The target was a helix-turn-helix domain protein from an unclassified Pelotomaculum.

Target sequence: MPERAILKKHREKLGLTQQQVADIASINIRQYQRFESGERRISGTSFRIGAAIADILELDVHELVYNHTVEAYLKEKKEMERLKNQSEEE

Starting nanobody, numbered sequentially rather than by an antibody scheme: QVQLVESGGGLVRPGGSLRLSCAASGSIANAFYVGWYRQAPGKQRELVARIFSNDIINYADSVKGRFTISRDNAKNAVYLQMNSLKPEDTAVYYCNALYMDEDYARYWGQGTQVTVSS

In silico complex, binder last:
């Protein structure tokens, strides 16, 4: 699940509007909307703003940063291990 | 450092009410948010209600309309009025305060047990 979708899913589950999240994080709504459109990543903003958004949305920083890259890495690693074990199986 | 102490938990019948209080040893007026989490046996801790520094209030769907959070900045206190209690509300309730202004700091109380049972 892409970061933009994780942000939206958690915000909607919490019943918060984009304007409310922006207000709490002390950024304008256009700045927040860039995160939910995927135009900007949490890792591309100040750590303070990123941490605030994570805490507002009840998200782990690792979930925000690693969600896709870790999943992609683990999937690739599992496939490589499967292929390796298949060729070595006796 | 801020200490949080909960009180007001107890045993209550379904449909009853309880009022939880959280006394803070320091200012809560400048906390990023203050609120209540709960944890039932075998479950992960979950948000119940919180108040942000700009007075936006956030409730879990399961408690909307039944619970009311409030705070008194002059007394450094946070309250949770719990009405129409259900057995599903049985949990340890924790007061929580998050600060982000000078330093990032999160504080938890020791918890107060709420048991809703016939």
């Amino acid at each position: 699940m892409p970061e933009r979708a994780i942000l939206k899913k958690h915000r909607e589950k919490l019943g918060l509007t984009q304007q409310q999240v922006a207000d709490i994080a002390s950024i304008n709504i256009r700045q927040y909307q860039r995160f939910e459109s995927g135009e900007r990543r949490i890792s591309g903003t100040s750590f303070r703003i990123g941490a605030a958004i994570a805490d507002i949305l009840e998200l782990d920083v690792h979930e925000l940063v690693y969600n896709h890259t870790v999943e992609a890495y683990l999937k690739e690693k599992k496939e490589m291990e499967r292929l390796k074990n298949q060729s070595e199986e006796e | 450092q801020v200490q949080l102490v909960e009180s007001g938990g107890g045993l209550v019948r379904p449909g009853g009410s309880l009022r939880l209080s959280c006394a803070a040893s320091g200012s809560i007026a400048n906390a990023f948010y203050v609120g209540w989490y709960r944890q039932a046996p075998g479950k992960q801790r979950e948000l119940v209600a919180r108040i942000f520094s700009n007075d936006i209030i956030n409730y879990a769907d399961s408690v909307k309309g039944r619970f009311t959070i409030s705070r008194d900045n002059a007394k450094n206190a946070v309250y949770l009025q719990m009405n129409s209690l259900k057995p599903e509300d049985t949990a340890v309730y924790y007061c929580n305060a998050l600060y982000m202004d000078e330093d990032y700091a999160r504080y938890w109380g020791q918890g107060t047990q709420v048991t809703v049972s016939s």

All structures and binding changes here were computed predictions, not measurements.

## Variant 1

Nanobody isoleucine 56, in CDR2 against the target's Gln20 and Ile24, was mutated to valine. Relative to the starting design, this was predicted to be highly detrimental to binding. Valine kept Ile24 but lost Gln20, probably for lack of reach, and nanobody Met100 stopped packing against target Asp55.

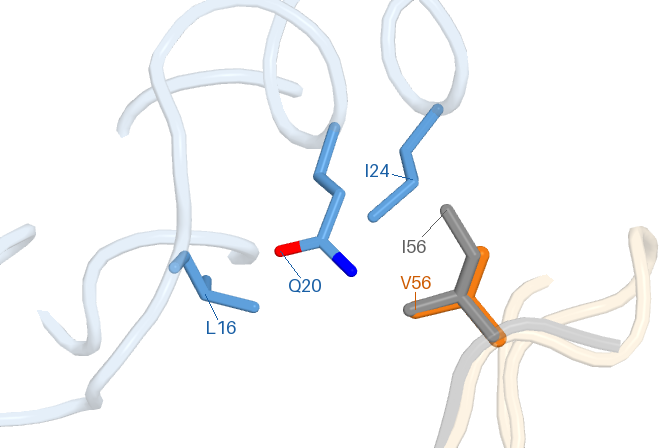
Isoleucine 56 (gray) to valine (orange), with target Leu16, Gln20 and Ile24 (blue). The close-ups each come from a single predicted structure, whose polar contacts are dashed; the text follows the consensus of the predictions, so the two can differ.

## Variant 2

CDR2 phenylalanine 52, which lay against target Ile24 and Ile56, became aspartate. Predicted binding trailed far behind the starting design's. No reliable complex emerged, plausibly because a charge suited those greasy side chains poorly.

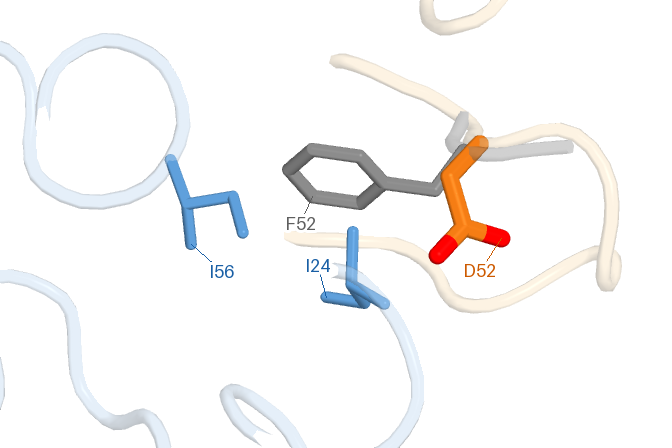
Phenylalanine 52 to aspartate, overlaid on the earlier pose, with target Ile24 and Ile56.

## Variant 3

Nanobody isoleucine 56 went to leucine, and asparagine 58 to serine. In CDR2, Asn58 had hydrogen-bonded to the target's Leu14 backbone and packed against Leu16. The pair left a much weaker predicted binder. Leucine retained isoleucine's partners, while serine kept the bond but lost Leu16. Either mutation could have been responsible.

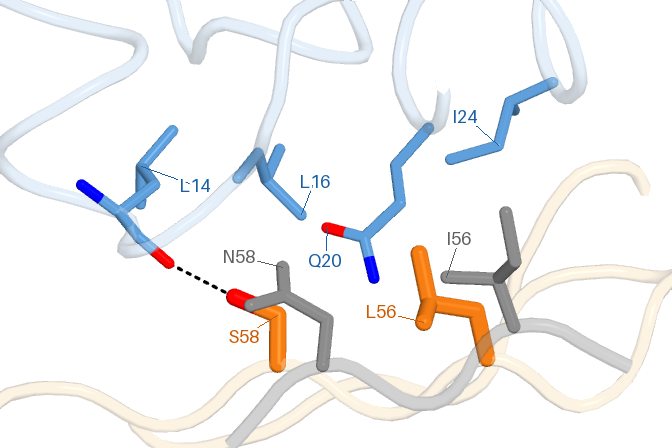
Isoleucine 56 to leucine and asparagine 58 to serine, with target Leu14, Leu16, Gln20 and Ile24.

## Variant 4

CDR2 serine 53, without a stable contact, became tyrosine, and CDR3 methionine 100, against target Ala51, Ala52 and Asp55, became asparagine. The pair was predicted to benefit binding and became the current lead.

Tyr53 packed against target Ile24 and hydrogen-bonded to its backbone and to Ser26, while Asn100 only grazed Asp55. That target aspartate gained packing from nanobody Phe32 but lost its salt bridge to Arg106. Tyrosine, offering both a ring and polar bonds, was a plausible source of the gain, though neither mutation was tried alone.

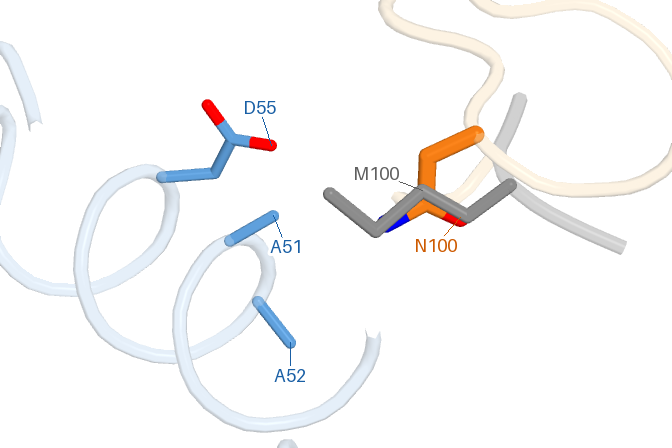
Methionine 100 to asparagine, with target Ala51, Ala52 and Asp55.

## Variant 5

Nanobody phenylalanine 52, on the target's isoleucine pair, became asparagine. Computed binding fell far short of the current lead's. Even this neutral replacement gave no dependable pose, suggesting that the hydrophobic ring itself mattered.

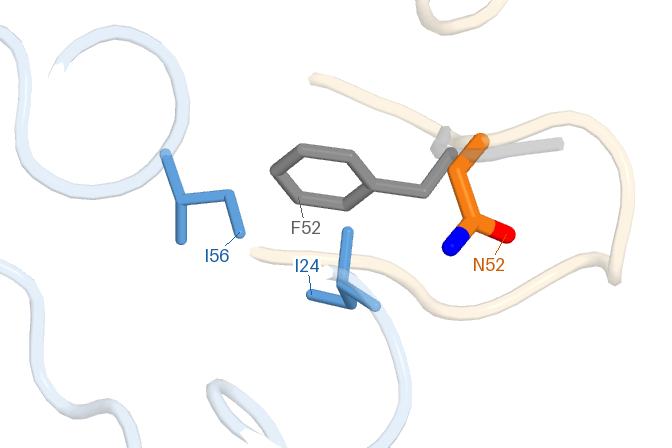
Phenylalanine 52 to asparagine, overlaid on the earlier pose, with target Ile24 and Ile56.

## Variant 6

Nanobody asparagine 58, beside target Leu14 and Leu16, became leucine. This made a much weaker binder in prediction. Leucine packed against both but could not supply the backbone hydrogen bond, a likely cost. Nanobody Tyr37 also lost its packing with target Glu58, and Arg50 its bond to the target's Ile56 backbone.

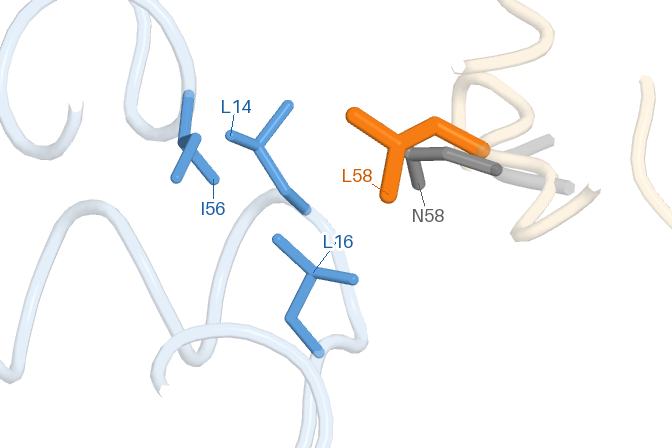
Asparagine 58 to leucine, with target Leu14, Leu16 and Ile56.

## Variant 7

Nanobody tyrosine 53, engaging target Ile24 and Ser26, became arginine, and CDR3 alanine 105, with no lasting contact, became proline. The expected effect on binding was severely detrimental. Neither new residue held a contact, and nanobody Tyr104 lost its hydrogen bond to target Asp55. Losing the ring or stiffening CDR3 could have explained this.

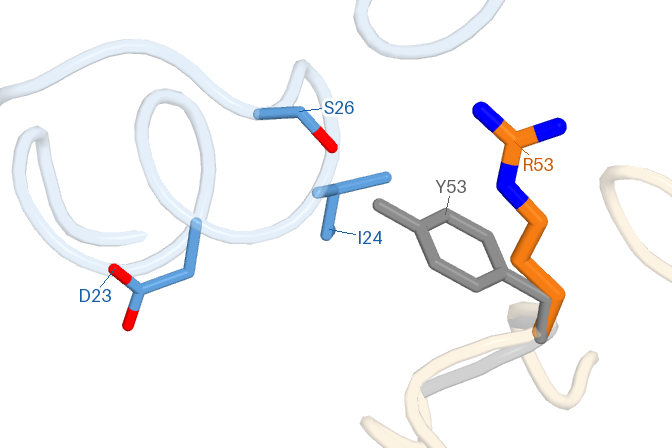
Tyrosine 53 to arginine, with target Asp23, Ile24 and Ser26.

## Variant 8

The nanobody's own aspartate 55, in CDR2 without a stable target contact, became glycine. Predicted binding surpassed the current lead's, and the mutation was kept. Glycine made no contact either, so contacts did not explain the gain. It may have eased the loop's turn or removed an unhelpful charge.

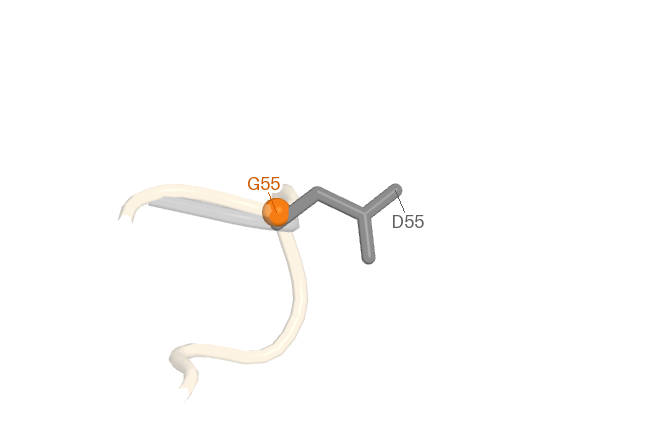
Aspartate 55 to glycine, with no target residue near enough to draw.

## Variant 9

Nanobody phenylalanine 52, on target Ile24 and Ile56, became glutamate, and tyrosine 59, brushing target Leu14, became phenylalanine. Together they left a far weaker predicted binder. No credible complex formed, echoing the earlier polar replacements at 52, although position 59's share was unknown.

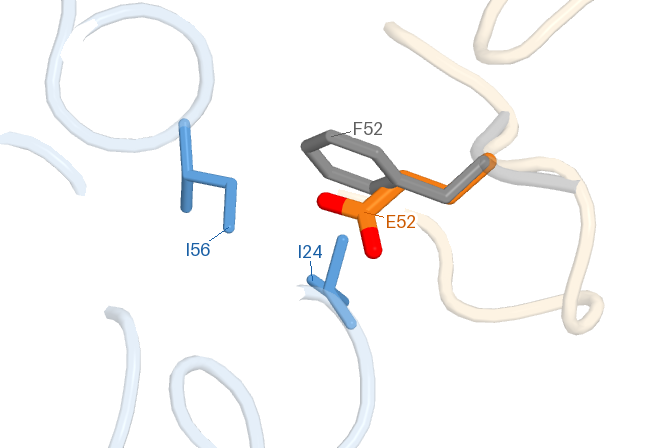
Phenylalanine 52 to glutamate, overlaid on the earlier pose, with target Ile24 and Ile56.

## Variant 10

In CDR3, leucine 98 became isoleucine and tyrosine 104 became histidine. Leu98 had packed against target Asp55, and Tyr104 had hydrogen-bonded to it. The pair was computed to be beneficial and became the current lead.

Ile98 only skimmed Asp55, and His104 lightly touched target Phe47. Nanobody Arg106 regained its salt bridge to Asp55, while Arg50 lost its bridge to target Glu58. The mutations may have made room for Arg106, but their contributions could not be separated.

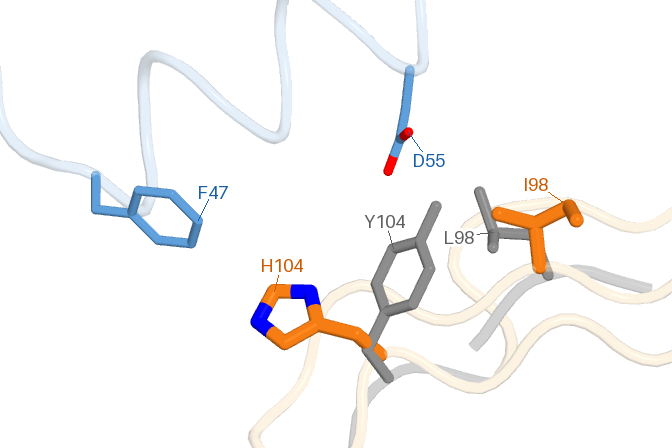
Tyrosine 104 to histidine and leucine 98 to isoleucine, with target Phe47 and Asp55.

## Variant 11

Nanobody isoleucine 56, against target Gln20 and Ile24, became lysine. Modelled binding trailed the current lead's. Lysine kept both partners, so contacts alone gave no explanation. Isoleucine's particular branched, nonpolar shape perhaps fitted best.

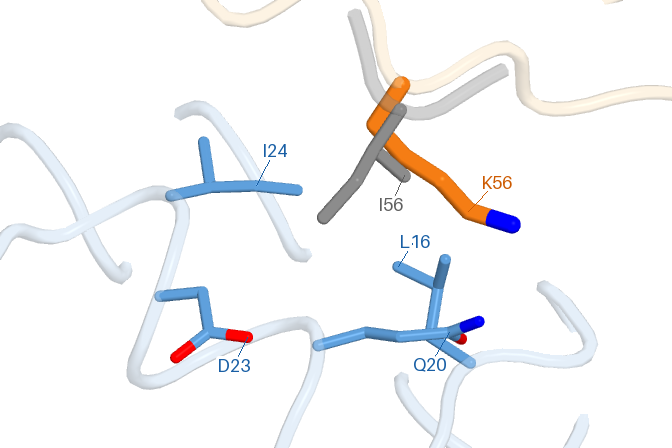
Isoleucine 56 to lysine, with target Leu16, Gln20, Asp23 and Ile24.

## Variant 12

CDR2 arginine 50, hydrogen-bonded to the backbone of target Asp55 and Ile56, became alanine. Nanobody isoleucine 98, grazing target Asp55, became proline. The result was a much weaker predicted binder, without a trustworthy pose. Alanine could not make arginine's bonds, and proline might have distorted the base of CDR3.

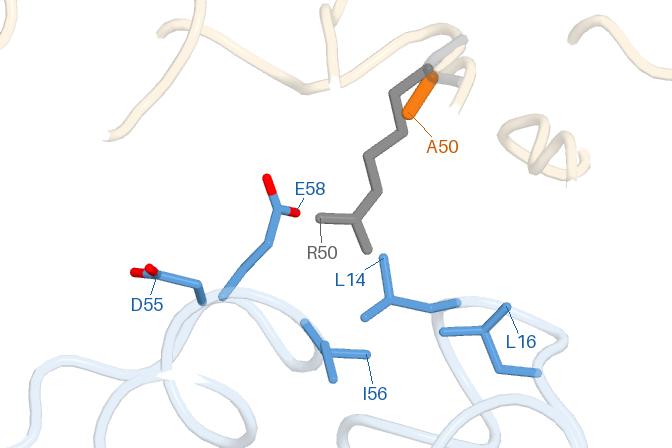
Arginine 50 to alanine, overlaid on the earlier pose, with target Leu14, Leu16, Asp55, Ile56 and Glu58.

## Variant 13

CDR1 tyrosine 33, lightly touching target Asp55 and Glu58, became leucine. CDR3 asparagine 100, lightly touching target Ala52 and Asp55, became tyrosine. The pair was predicted to harm binding greatly.

Tyr100 packed against Ala52 and hydrogen-bonded to Asp55, and nanobody Arg50 recovered its packing and salt bridge with Glu58. However, Leu33 held no contact, and nanobody Phe32 stopped packing against Asp55. The new contacts possibly came at the expense of CDR1's fit.

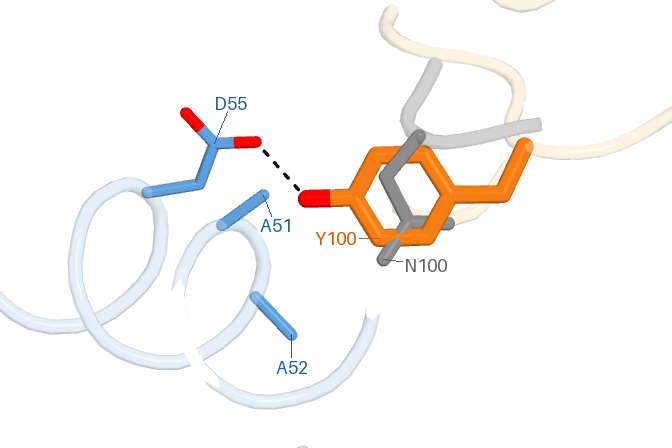
Asparagine 100 to tyrosine, with target Ala51, Ala52 and Asp55.

## Variant 14

Nanobody arginine 50, bonded to the target backbone at Asp55 and Ile56, became glutamine. Predicted binding lagged far behind the current lead's, and no convincing pose appeared. Glutamine could donate hydrogen bonds, so arginine's length and positive charge probably mattered too.

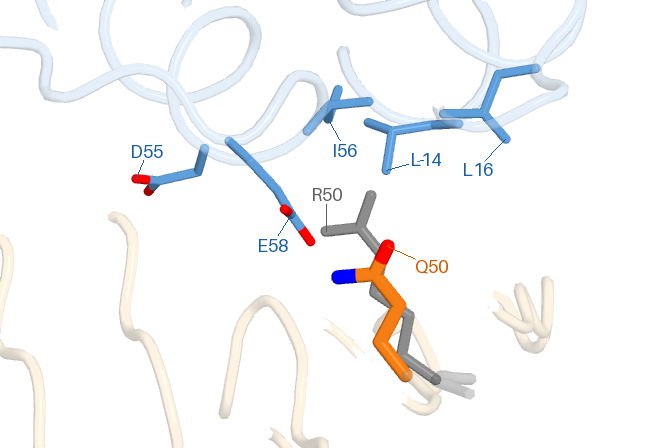
Arginine 50 to glutamine, with target Leu14, Leu16, Asp55, Ile56 and Glu58.

## Variant 15

Nanobody phenylalanine 52, on target Ile24 and Ile56, became serine, and tyrosine 59, just touching target Leu14, became aspartate. This left a much weaker computed binder. Serine reached only Ile24, apparently too small to span the pair. Asp59 still brushed Leu14, but nanobody Asn58 lost its hydrogen bond there, so either mutation could have contributed.

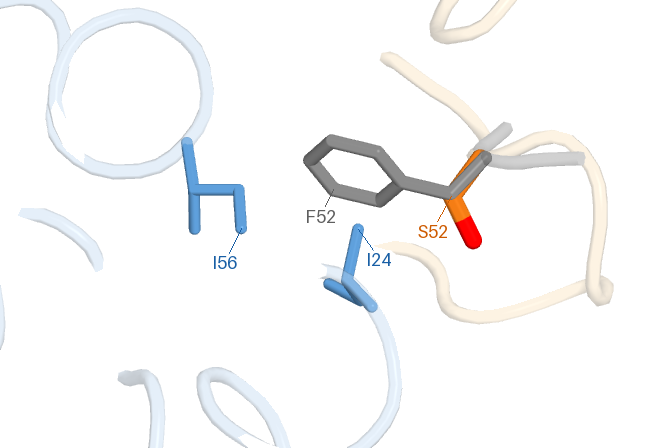
Phenylalanine 52 to serine, with target Ile24 and Ile56.

## Variant 16

CDR1 phenylalanine 32, against target Ile24, Ala52, Asp55 and Ile56, became leucine. Nanobody tyrosine 53, packed on target Ile24 and by now bonded to Ser26 and the Asp23 and Ile24 backbone, became arginine. The pair was predicted to be strongly detrimental.

Both replacements made only glancing contacts, suggesting that neither covered the surface as a ring had. Nanobody Asn58 also lost target Leu16, while Ile98 gained packing against target Asp55.

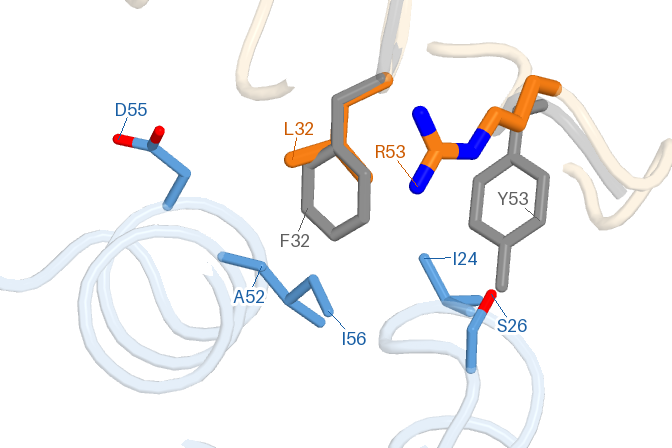
Phenylalanine 32 to leucine and tyrosine 53 to arginine, with the old binder overlaid on the new pose, beside target Ile24, Ser26, Ala52, Asp55 and Ile56.

## Variant 17

Nanobody phenylalanine 32, on that same largely nonpolar patch, became glutamine, and isoleucine 56, against target Gln20 and Ile24, became valine. Expected binding fell far below the current lead's, with no reliable pose. Valine had already fared badly alone, so glutamine's own cost remained uncertain.

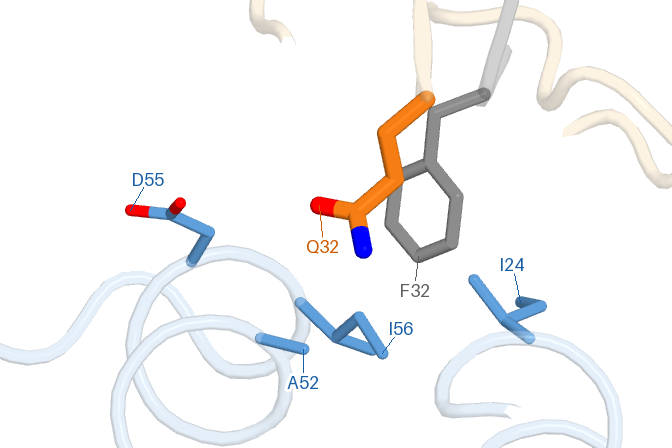
Phenylalanine 32 to glutamine, with target Ile24, Ala52, Asp55 and Ile56.

## Variant 18

CDR2 asparagine 54, which grazed target Asp23 and Ile24, became phenylalanine. This produced a far weaker predicted binder. The ring packed against both but seemed to crowd out its neighbors: nanobody Tyr53 lost its packing and backbone bond with Ile24, and nanobody Ile56 lost target Gln20.

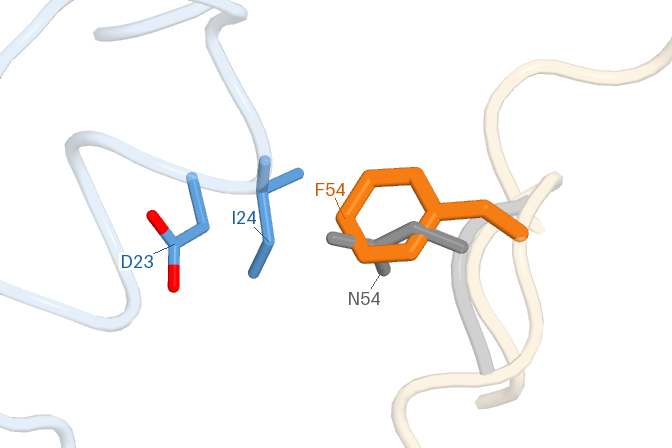
Asparagine 54 to phenylalanine, with target Asp23 and Ile24.

## Variant 19

Nanobody tyrosine 33, brushing target Asp55 and Glu58, became phenylalanine, and asparagine 100, brushing target Ala52 and Asp55, became alanine. Relative to the current lead, this was predicted to be detrimental. Phe33 grazed only Asp55, and Ala100 held no contact. Light polar contacts may have helped at either position.

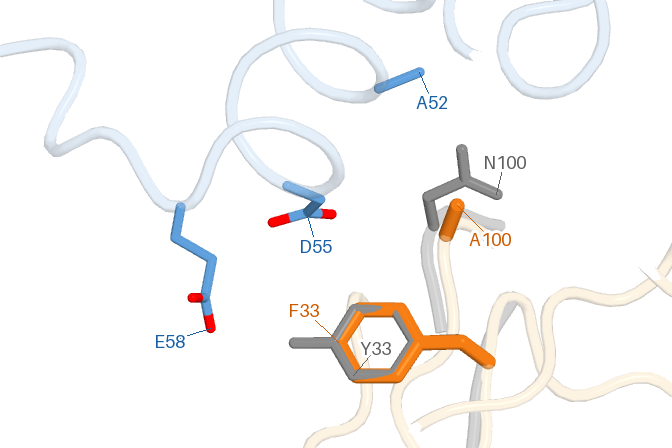
Tyrosine 33 to phenylalanine and asparagine 100 to alanine, with target Ala52, Asp55 and Glu58.

## The final design

Variant 10 was the best overall, with a confidently modelled interface and far better predicted binding than the start. It carried serine 53 to tyrosine, aspartate 55 to glycine, leucine 98 to isoleucine, methionine 100 to asparagine and tyrosine 104 to histidine.

Final sequence: QVQLVESGGGLVRPGGSLRLSCAASGSIANAFYVGWYRQAPGKQRELVARIFYNGIINYADSVKGRFTISRDNAKNAVYLQMNSLKPEDTAVYYCNAIYNDEDHARYWGQGTQVTVSS

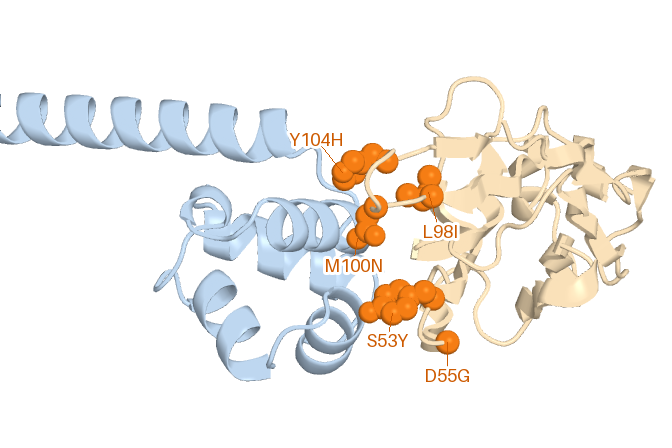
The final complex, with the target pale blue, the nanobody pale orange and mutated side chains as orange spheres.

The predictions favored hydrophobic cover over the target's helical residues Ile24 and Ile56, supplied by the nanobody's Phe32 and Phe52 rings, with nanobody Ile56 reaching across target Gln20 and Ile24. Nanobody Tyr53 added a ring and hydrogen bonds around target Asp23, Ile24 and Ser26, and glycine was preferred to aspartate at nanobody position 55.

Around this core, they favored polar partners for exposed backbone and acids: nanobody Arg50 for the target's Asp55 and Ile56 backbone, Asn58 for the Leu14 backbone, framework Tyr37 for Glu58, and Arg106 for the Asp55 side chain. They disfavored small or polar residues at nanobody position 52, shortening Ile56, replacing Arg50, putting leucine at 58, and adding bulk at 54 that disturbed established contacts.